The target is a DUF4440 domain-containing protein from the Terrabacteria group, possibly a single domain of a longer chain. The site we are looking at spans strands, loops and a helical stretch.

Target sequence: MGGMTGPDRPAAEAPVSDHDRELILGAATDYIESWLDGDAERMARCLHPDLVKRSVDLTDDGPVVDTISRDDMVDATRAGRGRRYERPYDVDLFDAYGDIATVRVWSSVYMDYLHVGRFGDTWRLVNVLWQRRPGR

Starting binder, a 75-residue miniprotein: SKEVEEKLAIADKKLKEKESSIPPNLKPVNVIPIQNNDDYIEFEYLLLDKNGKRGYAIIRVPKEDGGKPEFTLYV

This is the structural model for those sequences.
């Protein structure tokens, strides 16, 4: 197989426009900025109702997986939990295909891998796989 | 850094002092610094129970000599 492509497949299938890319990055930006600002309404708008976040947490007995629902995330945002963190972050669109995309948000204390989906004219987060960056 | 390590030791002591304020099923599993500015370092302890339910203990350690650490609990 040549170059950077995987197995042969139809070219141009399910293109994602520059406008879609802006919306995808906008949803990811809404997610992190709403968290840092404690803006529950902005958080709620970027999350699909069925969003699930799963973390992998490192413990002395090994890794464990935790689950956070959309409503739990909105409630934590309203409570201002995110306002305690330093503001610098990076948002990187890794890939987009048809109605789905993968975005990385890298903040002061979190690494977040987002799956973003198209729903009508909007893009919203559907999954987050994340980890707190380990302390000492 | 040496400063973070020194302030973390103070945070650990404060967490121990506040141990009775934490639901006994929740155990600290790691800690990270979440703020570090001219006035304080703030540490966040992840608390988990055996079923994976989570909470957080936040300890703010002032950099001022004689400053008293502050404890906040989210469960």
């Amino acid at each position: 197989m040549g170059g950077m492509t995987g197995p042969d497949r139809p070219a141009a299938e399910a293109p994602v426009s520059d406008h879609d890319r802006e919306l995808i990055l906008g949803a990811a930006t809404d997610y992190i900025e709403s968290w840092l600002d404690g803006d529950a309404e902005r958080m709620a708008r970027c999350l699909h109702p069925d969003l699930v976040k799963r973390s992998v947490d490192l413990t002395d007995d090994g890794p464990v997986v935790d689950t956070i629902s959309r409503d739990d995330m909105v409630d934590a945002t309203r409570a201002g939990r995110g306002r305690r963190y330093e503001r610098p972050y990076d948002v990187d669109l890794f890939d987009a295909y048809g109605d789905i995309a993968t975005v990385r948000v890298w903040s002061s204390v979190y690494m977040d891998y987002l799956h973003v989906g198209r729903f009508g004219d909007t893009w919203r987060l559907v999954n987050v796989l994340w980890q707190r960056r380990p302390g000492r | 850094s040496k400063e973070v390590e020194e302030k973390l030791a103070i945070a650990d002591k404060k967490l121990k002092e506040k141990e009775s304020s934490i639901p006994p099923n929740l155990k600290p599993v790691n800690v990270i610094p979440i703020q570090n500015n001219d006035d304080y370092i703030e540490f966040e302890y992840l608390l988990l129970d055996k079923n994976g339910k989570r909470g957080y203990a936040i300890i703010r350690v002032p950099k001022e000599d004689g400053g008293k650490p502050e404890f906040t609990l989210y469960v």

The target offers Arg81 and Arg84 on a helix, Asp57, Asp66, Tyr110, Trp130 and Arg132 on strands, and Thr59, Tyr85, Glu86 and Val109 in loops. The binder faces them with its strands.

Every structure and verdict here comes from computation, and no affinity has been measured. Each trial changes the binder and is compared with the reference, the best design so far.

## Trial 1

We begin with alanine in place of Ile32, which rests against the target's Val109 and Arg132 from the binder's first strand. The change is predicted to be severely damaging, and no reliable bound arrangement emerges. The starting interface may depend on the nonpolar bulk that alanine lacks.

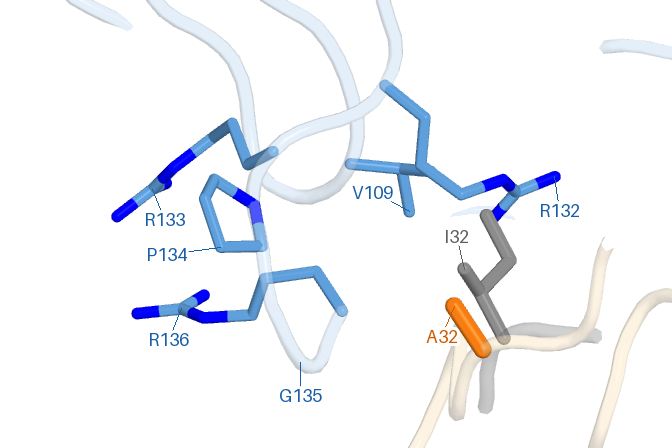
Alanine in place of Ile32 near the target's Val109 and Arg132, with the old side chain gray, the new one orange and target residues blue. The close-ups each come from a single predicted structure, whose polar contacts are dashed; the text follows the consensus of the predictions, so the two can differ.

## Trial 2

Next come glutamate in place of Ile34, which lies against the target's Arg84, Tyr85 and Val109, and tryptophan in place of Tyr56, which meets its Arg81. Together they are predicted to be damaging, leaving the binder's placement uncertain. A charge on a nonpolar patch could be costly, but so could the larger ring.

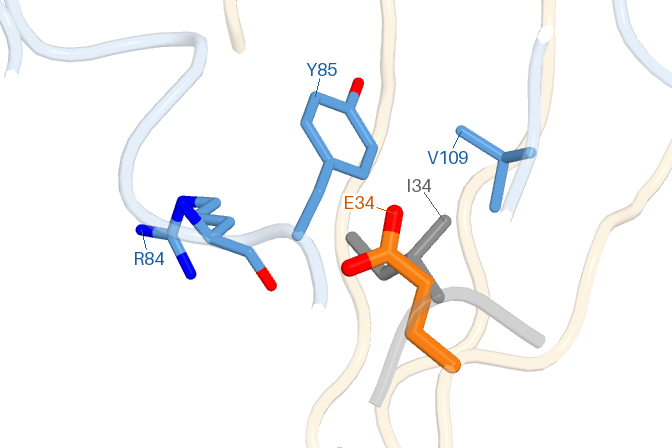
Glutamate in place of Ile34, overlaid on the earlier pose beside the target's Arg84, Tyr85 and Val109.

## Trial 3

Now we put isoleucine in place of Arg54. This third-strand arginine forms salt bridges with the target's Asp57 and Asp66, hydrogen-bonds to Ser55 and leans on Trp130. The swap is predicted to be damaging, with no dependable complex. That acidic patch probably needs the charge and reach of arginine.

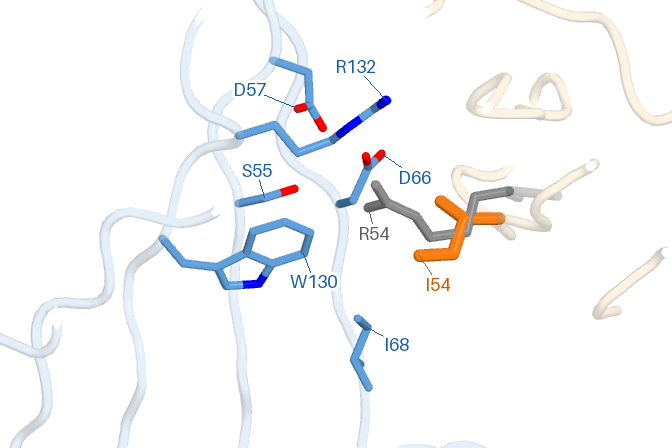
Isoleucine in place of Arg54 near the target's Ser55, Asp57, Asp66 and Trp130.

## Trial 4

On the fourth strand, Tyr74 touches the target's Arg81 and hydrogen-bonds to its Arg84. Arginine in place of Tyr74 is predicted to be damaging. The binder finds no convincing position, plausibly because another positive charge is unwelcome beside these arginines.

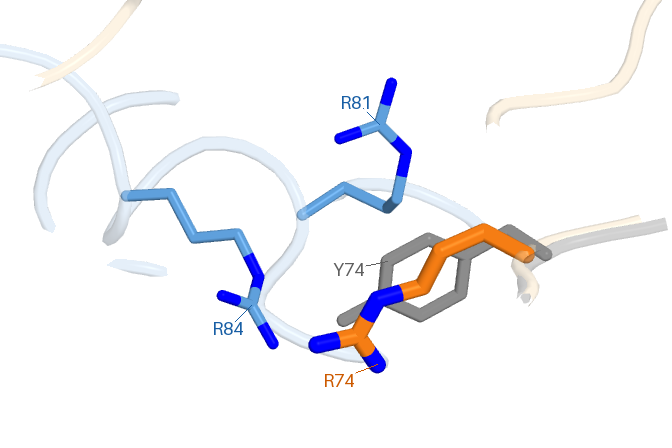
Arginine in place of Tyr74, overlaid on the earlier pose with the target's Arg81 and Arg84.

## Trial 5

Here we have isoleucine in place of Glu5, a helix residue without lasting target contact, and glutamine in place of Asn36, whose backbone hydrogen-bonds to the target's Glu86. The pair is predicted to be damaging, and the docking becomes uncertain. Glutamine could make the same backbone bond, so the contacts offer no explanation.

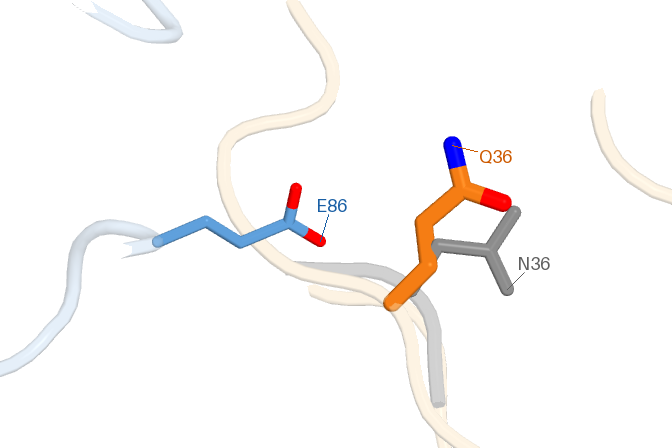
Glutamine in place of Asn36, overlaid on the earlier pose by the target's Glu86.

## Trial 6

This trial combines threonine in place of Val29, asparagine in place of Val31 and asparagine in place of Leu46. The old residues respectively touch the target's Thr59, graze Arg132 and rest on Asp57. The combination is predicted to be heavily damaging, with no trustworthy arrangement. Added polarity may weaken the binder's sheet or its packing, though we cannot single out a culprit.

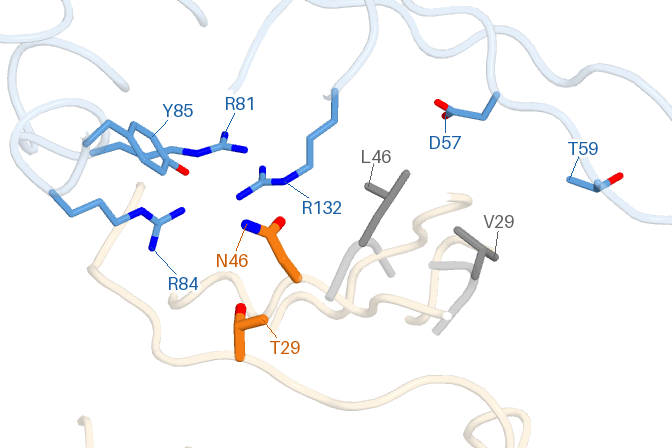
Asparagine in place of Leu46 and threonine in place of Val29, with the target's Asp57, Thr59 and Arg132.

## Trial 7

We try glutamate in place of Gln35, which touches the target's Arg84 and hydrogen-bonds to its backbone, along with valine in place of Arg54, the partner of its Asp57 and Asp66. The result is predicted to be very damaging, and no clear binding mode appears. Losing the arginine's salt bridges fits trial 3, although the glutamate may add to the cost.

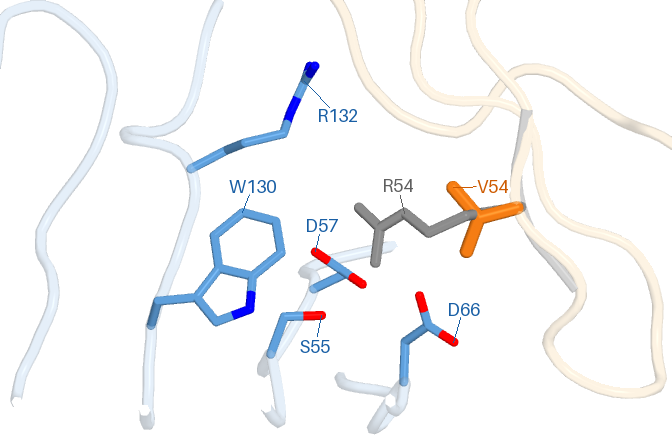
Valine in place of Arg54, overlaid on the earlier pose near the target's Asp57, Asp66 and Trp130.

## Trial 8

Glu44, on the second strand, makes salt bridges with the target's Arg81 and Arg132 and hydrogen-bonds to Tyr85. With arginine in place of Glu44, the effect is predicted to be severely damaging. No reliable complex remains, probably because reversing the charge turns attraction into repulsion.

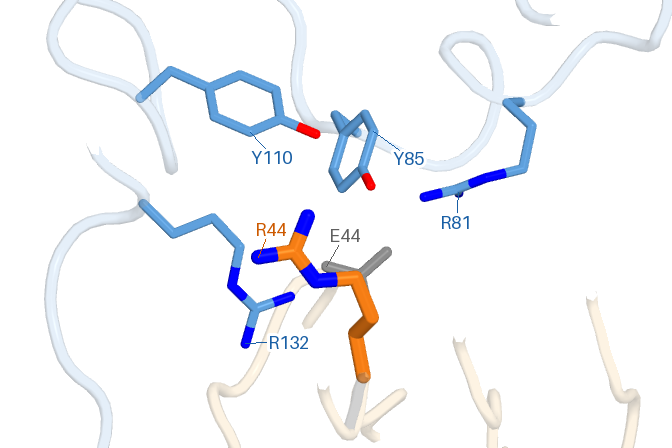
Arginine in place of Glu44, overlaid on the earlier pose among the target's Arg81, Tyr85, Tyr110 and Arg132.

## Trial 9

Now take valine in place of Pro33, which just brushes the target's Val109, and tyrosine in place of Ile58, which sits against its Arg84. These changes are predicted to be advantageous, and both enter the reference.

Tyr58 lies against the target's Arg81 and Arg84 and hydrogen-bonds to Arg81 and Tyr85, while the binder's Tyr74 loses its bond to Arg84. Val33 remains peripheral. A ring with a hydroxyl suits this arginine-rich surface, but replacing proline may also steady the first strand, so the credit cannot be divided.

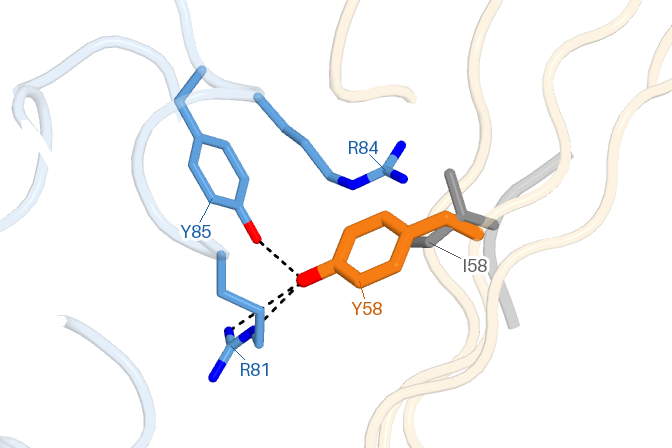
Tyrosine in place of Ile58 beside the target's Arg81, Arg84 and Tyr85.

## Trial 10

We put histidine in place of Leu48, a second-strand residue that only grazes the target's Val64. This is predicted to be advantageous, and we carry it forward. His48 touches and hydrogen-bonds to the target's Asp57, and the binder's Ile32 gains contact with Gly135. A hydrogen-bond donor probably makes better use of this acidic neighborhood than leucine can.

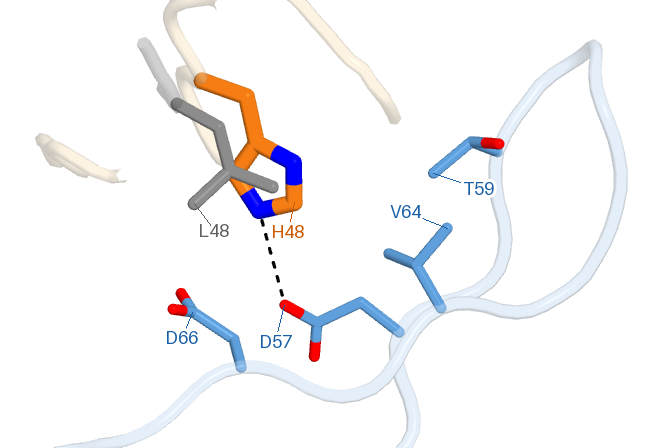
Histidine in place of Leu48 near the target's Asp57, Thr59, Val64 and Asp66.

## Trial 11

Next are asparagine in place of Glu44, currently bonded to the target's Tyr85 and Arg132, and alanine in place of Leu46, which touches its Asp57 and Arg132. The prediction is strongly damaging, with the binder's position unresolved. Removing both charge and packing around Arg132 is a likely cause.

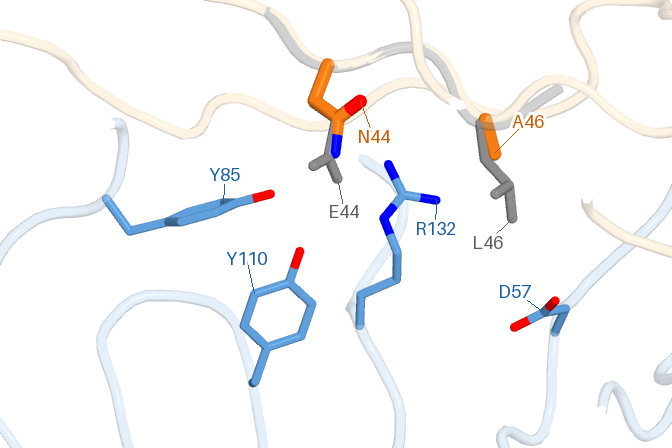
Asparagine in place of Glu44 and alanine in place of Leu46, overlaid on the earlier pose with the target's Asp57, Tyr85 and Arg132.

## Trial 12

Consider valine in place of Ile34, which now rests on the target's Tyr85 and Val109. Trimming this one carbon is predicted to be damaging. Valine keeps the same partners, and the binder's Gln35 and Tyr74 even regain contacts with the target's Arg84. The contacts leave the loss unexplained, though isoleucine may fill the space more snugly.

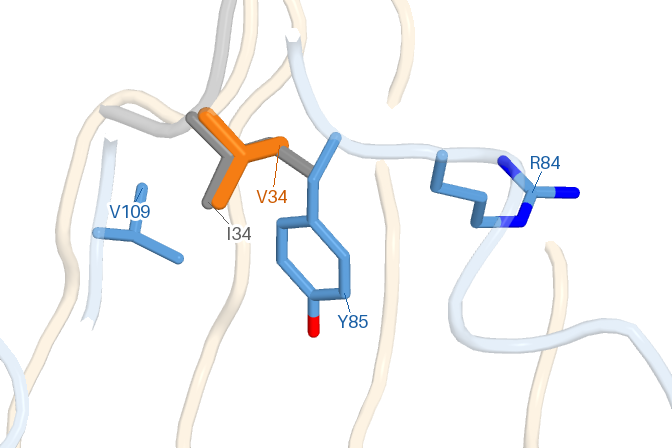
Valine in place of Ile34 by the target's Arg84, Tyr85 and Val109.

## Trial 13

We pair methionine in place of Gln35, which hydrogen-bonds to the target's Arg84 backbone, with valine in place of Tyr74, which touches its Ala79, Arg81 and Arg84. The pair is predicted to be tolerated, scarcely differing from the reference, which stays as it is.

Met35 lies against the target's Glu86, Val74 keeps only Arg81, and the binder's Arg54 loses contact with Ile68. The ring at position 74 may be dispensable, or methionine may offset its loss.

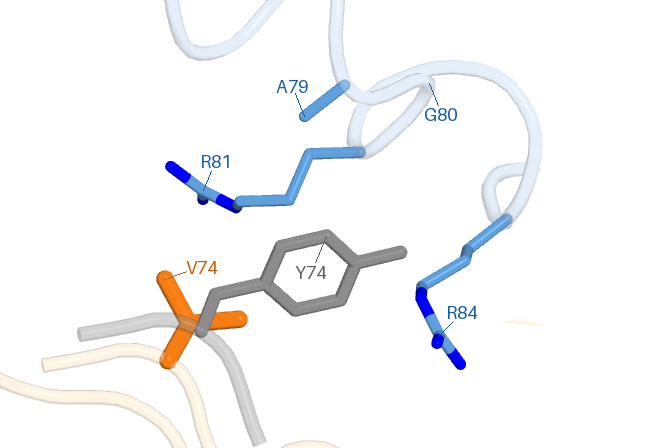
Valine in place of Tyr74 near the target's Ala79, Arg81 and Arg84.

## Trial 14

Here we combine threonine in place of Val29, alanine in place of Ile32 and methionine in place of Gln35. Val29 touches the target's Thr59, Ile32 spans its Val109 and Arg132 through Gly135, and Gln35 bonds to its Arg84 backbone. The set is predicted to be advantageous, and all three join the reference.

Thr29 keeps its partner, Ala32 retains only Arg132, and Met35 meets Glu86. The binder's Ile34 gains a backbone-to-backbone hydrogen bond with the target's Glu86, and Arg54 trades its Asp66 salt bridge for a backbone bond. The binder's Asn30 and Leu46 lose contacts with the target's Leu58 and Asp57, respectively.

Recall that Ala32 alone was predicted to be severely damaging in the starting design. Perhaps the interface now has enough support elsewhere to settle differently, but no single change can claim the gain.

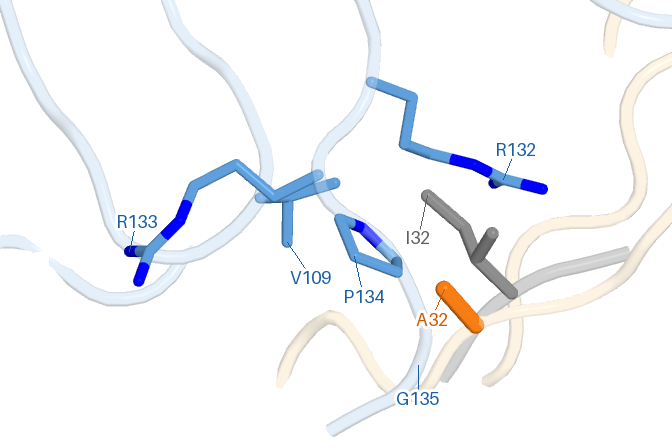
Alanine in place of Ile32 beside the target's Val109 and Arg132 through Gly135.

## Trial 15

We return to Tyr74, now resting on the target's Arg81. Glutamate in place of Tyr74 is predicted to be damaging. It does form a salt bridge with Arg81, but the binder's Asn30 and Ala32 lose contacts with the target's Arg132, amid other shifts. Both charges have now fared poorly here, while valine was tolerated alongside Met35, suggesting a preference for an uncharged side chain.

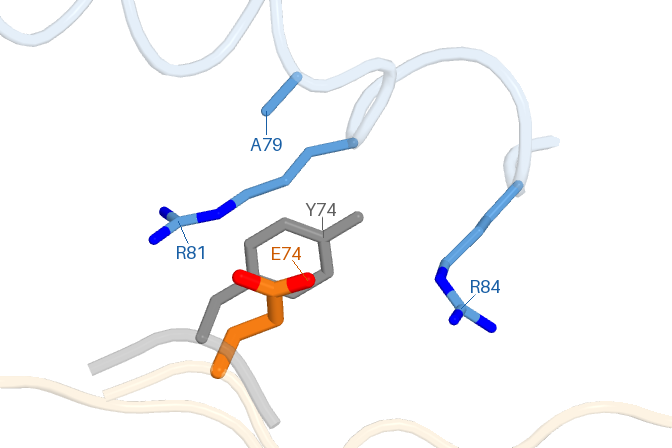
Glutamate in place of Tyr74 with the target's Ala79, Arg81 and Arg84.

## Trial 16

This trial brings phenylalanine in place of Tyr56, glutamine in place of Arg60 and tryptophan in place of Thr72. Tyr56 touches the target's Arg81, Arg60 sits near the like charge of Arg84, and Thr72 hydrogen-bonds to Arg84. Collectively, they are predicted to be damaging.

Both new rings keep contact with those arginines, and Gln60 has no lasting partner. Losing Thr72's hydrogen bond may outweigh any relief from repulsion, although the effects are not separable.

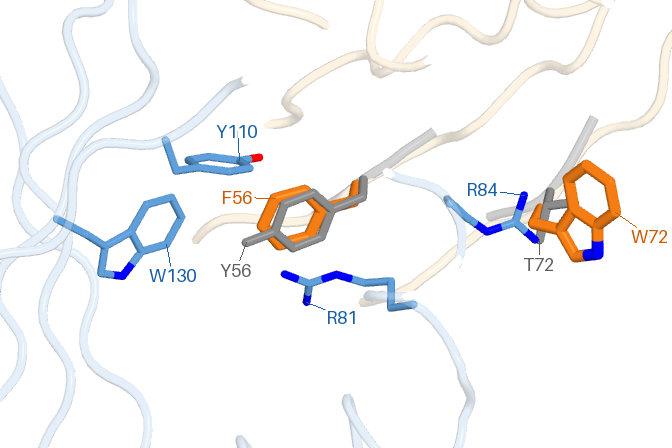
Phenylalanine in place of Tyr56 and tryptophan in place of Thr72 near the target's Arg81 and Arg84.

## Trial 17

Now come alanine in place of Glu44, phenylalanine in place of Arg60 and alanine in place of Thr72. Glu44 bonds to the target's Tyr85, Tyr110 and Arg132, while the other two flank its Arg84. The outcome is predicted to be severely damaging, with no credible docked structure. Losing the glutamate's network would fit trials 8 and 11, though the other changes may contribute.

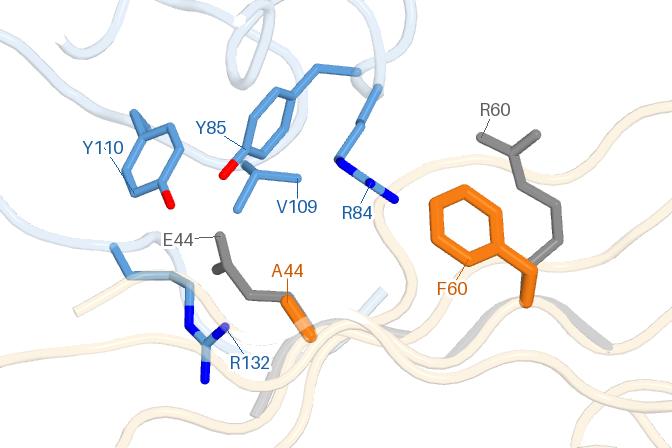
Alanine in place of Glu44 and phenylalanine in place of Arg60, overlaid on the earlier pose with the target's Arg84, Tyr85, Tyr110 and Arg132.

## Trial 18

We put proline in place of Tyr58, which contacts the target's Arg81, Arg84 and Tyr85. This is predicted to be damaging. Proline touches only Arg84, and the hydrogen bonds to Arg81 and Tyr85 disappear, although the binder's Tyr74 regains one to Arg84. The tyrosine probably matters in its own right, but proline may also distort the strand.

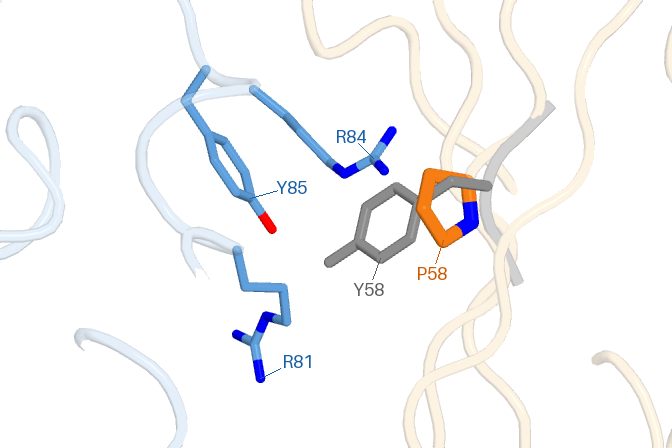
Proline in place of Tyr58 by the target's Arg81, Arg84 and Tyr85.

## Trial 19

We try alanine in place of Pro28, a first-strand residue with no sustained target contact. The change is predicted to be advantageous, and we keep it. Alanine makes no lasting contact either, so the interface gives no direct explanation. Freeing the backbone from proline may help the strand settle.

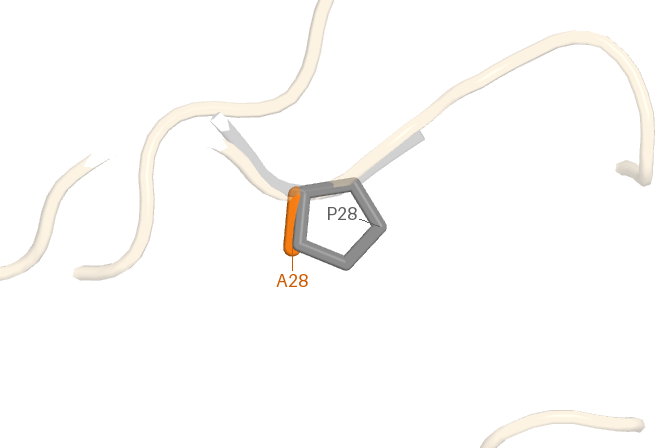
Alanine in place of Pro28, with no target residue near enough to show.

## What the predictions favor

That last reference is the best design overall, predicted to be far better than the start and modelled with a confident interface. It carries Ala28, Thr29, Ala32, Val33, Met35, His48 and Tyr58.

Final binder: SKEVEEKLAIADKKLKEKESSIPPNLKATNVAVIMNNDDYIEFEYLLHDKNGKRGYAYIRVPKEDGGKPEFTLYV

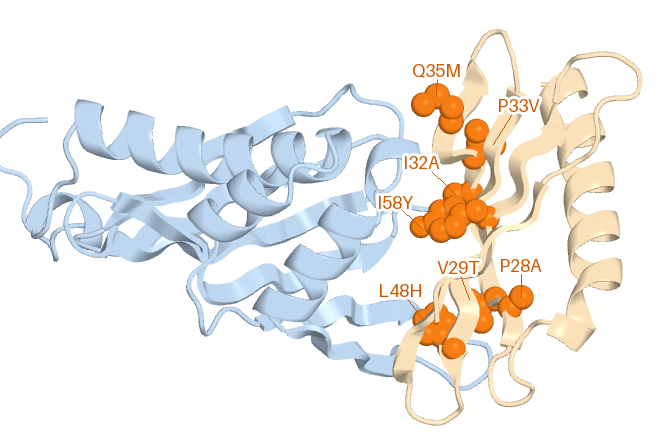
The final complex, with the target pale blue, the binder pale orange and side chains that differ from the start as orange spheres.

So what does this target want? The predictions favor glutamate at binder position 44, facing the target's Arg132, Tyr85 and Tyr110. Opposite its acidic patch around Asp57, they favor arginine at 54 and histidine at 48. Its Arg81 and Arg84 are well served by tyrosine at 58, supported in the model by the binder's Tyr56, Thr72 and an uncharged residue at 74.

The predictions also favor the full bulk of isoleucine at binder position 34, against the target's Tyr85 and Val109. Leu46 seems worth keeping against the target's Arg132, although it was never changed alone, and the right size at position 32 depends on the rest of the design.

They argue against removing the charges at binder positions 44 and 54, adding a charge at 74, and using proline at the strand positions 28 and 58.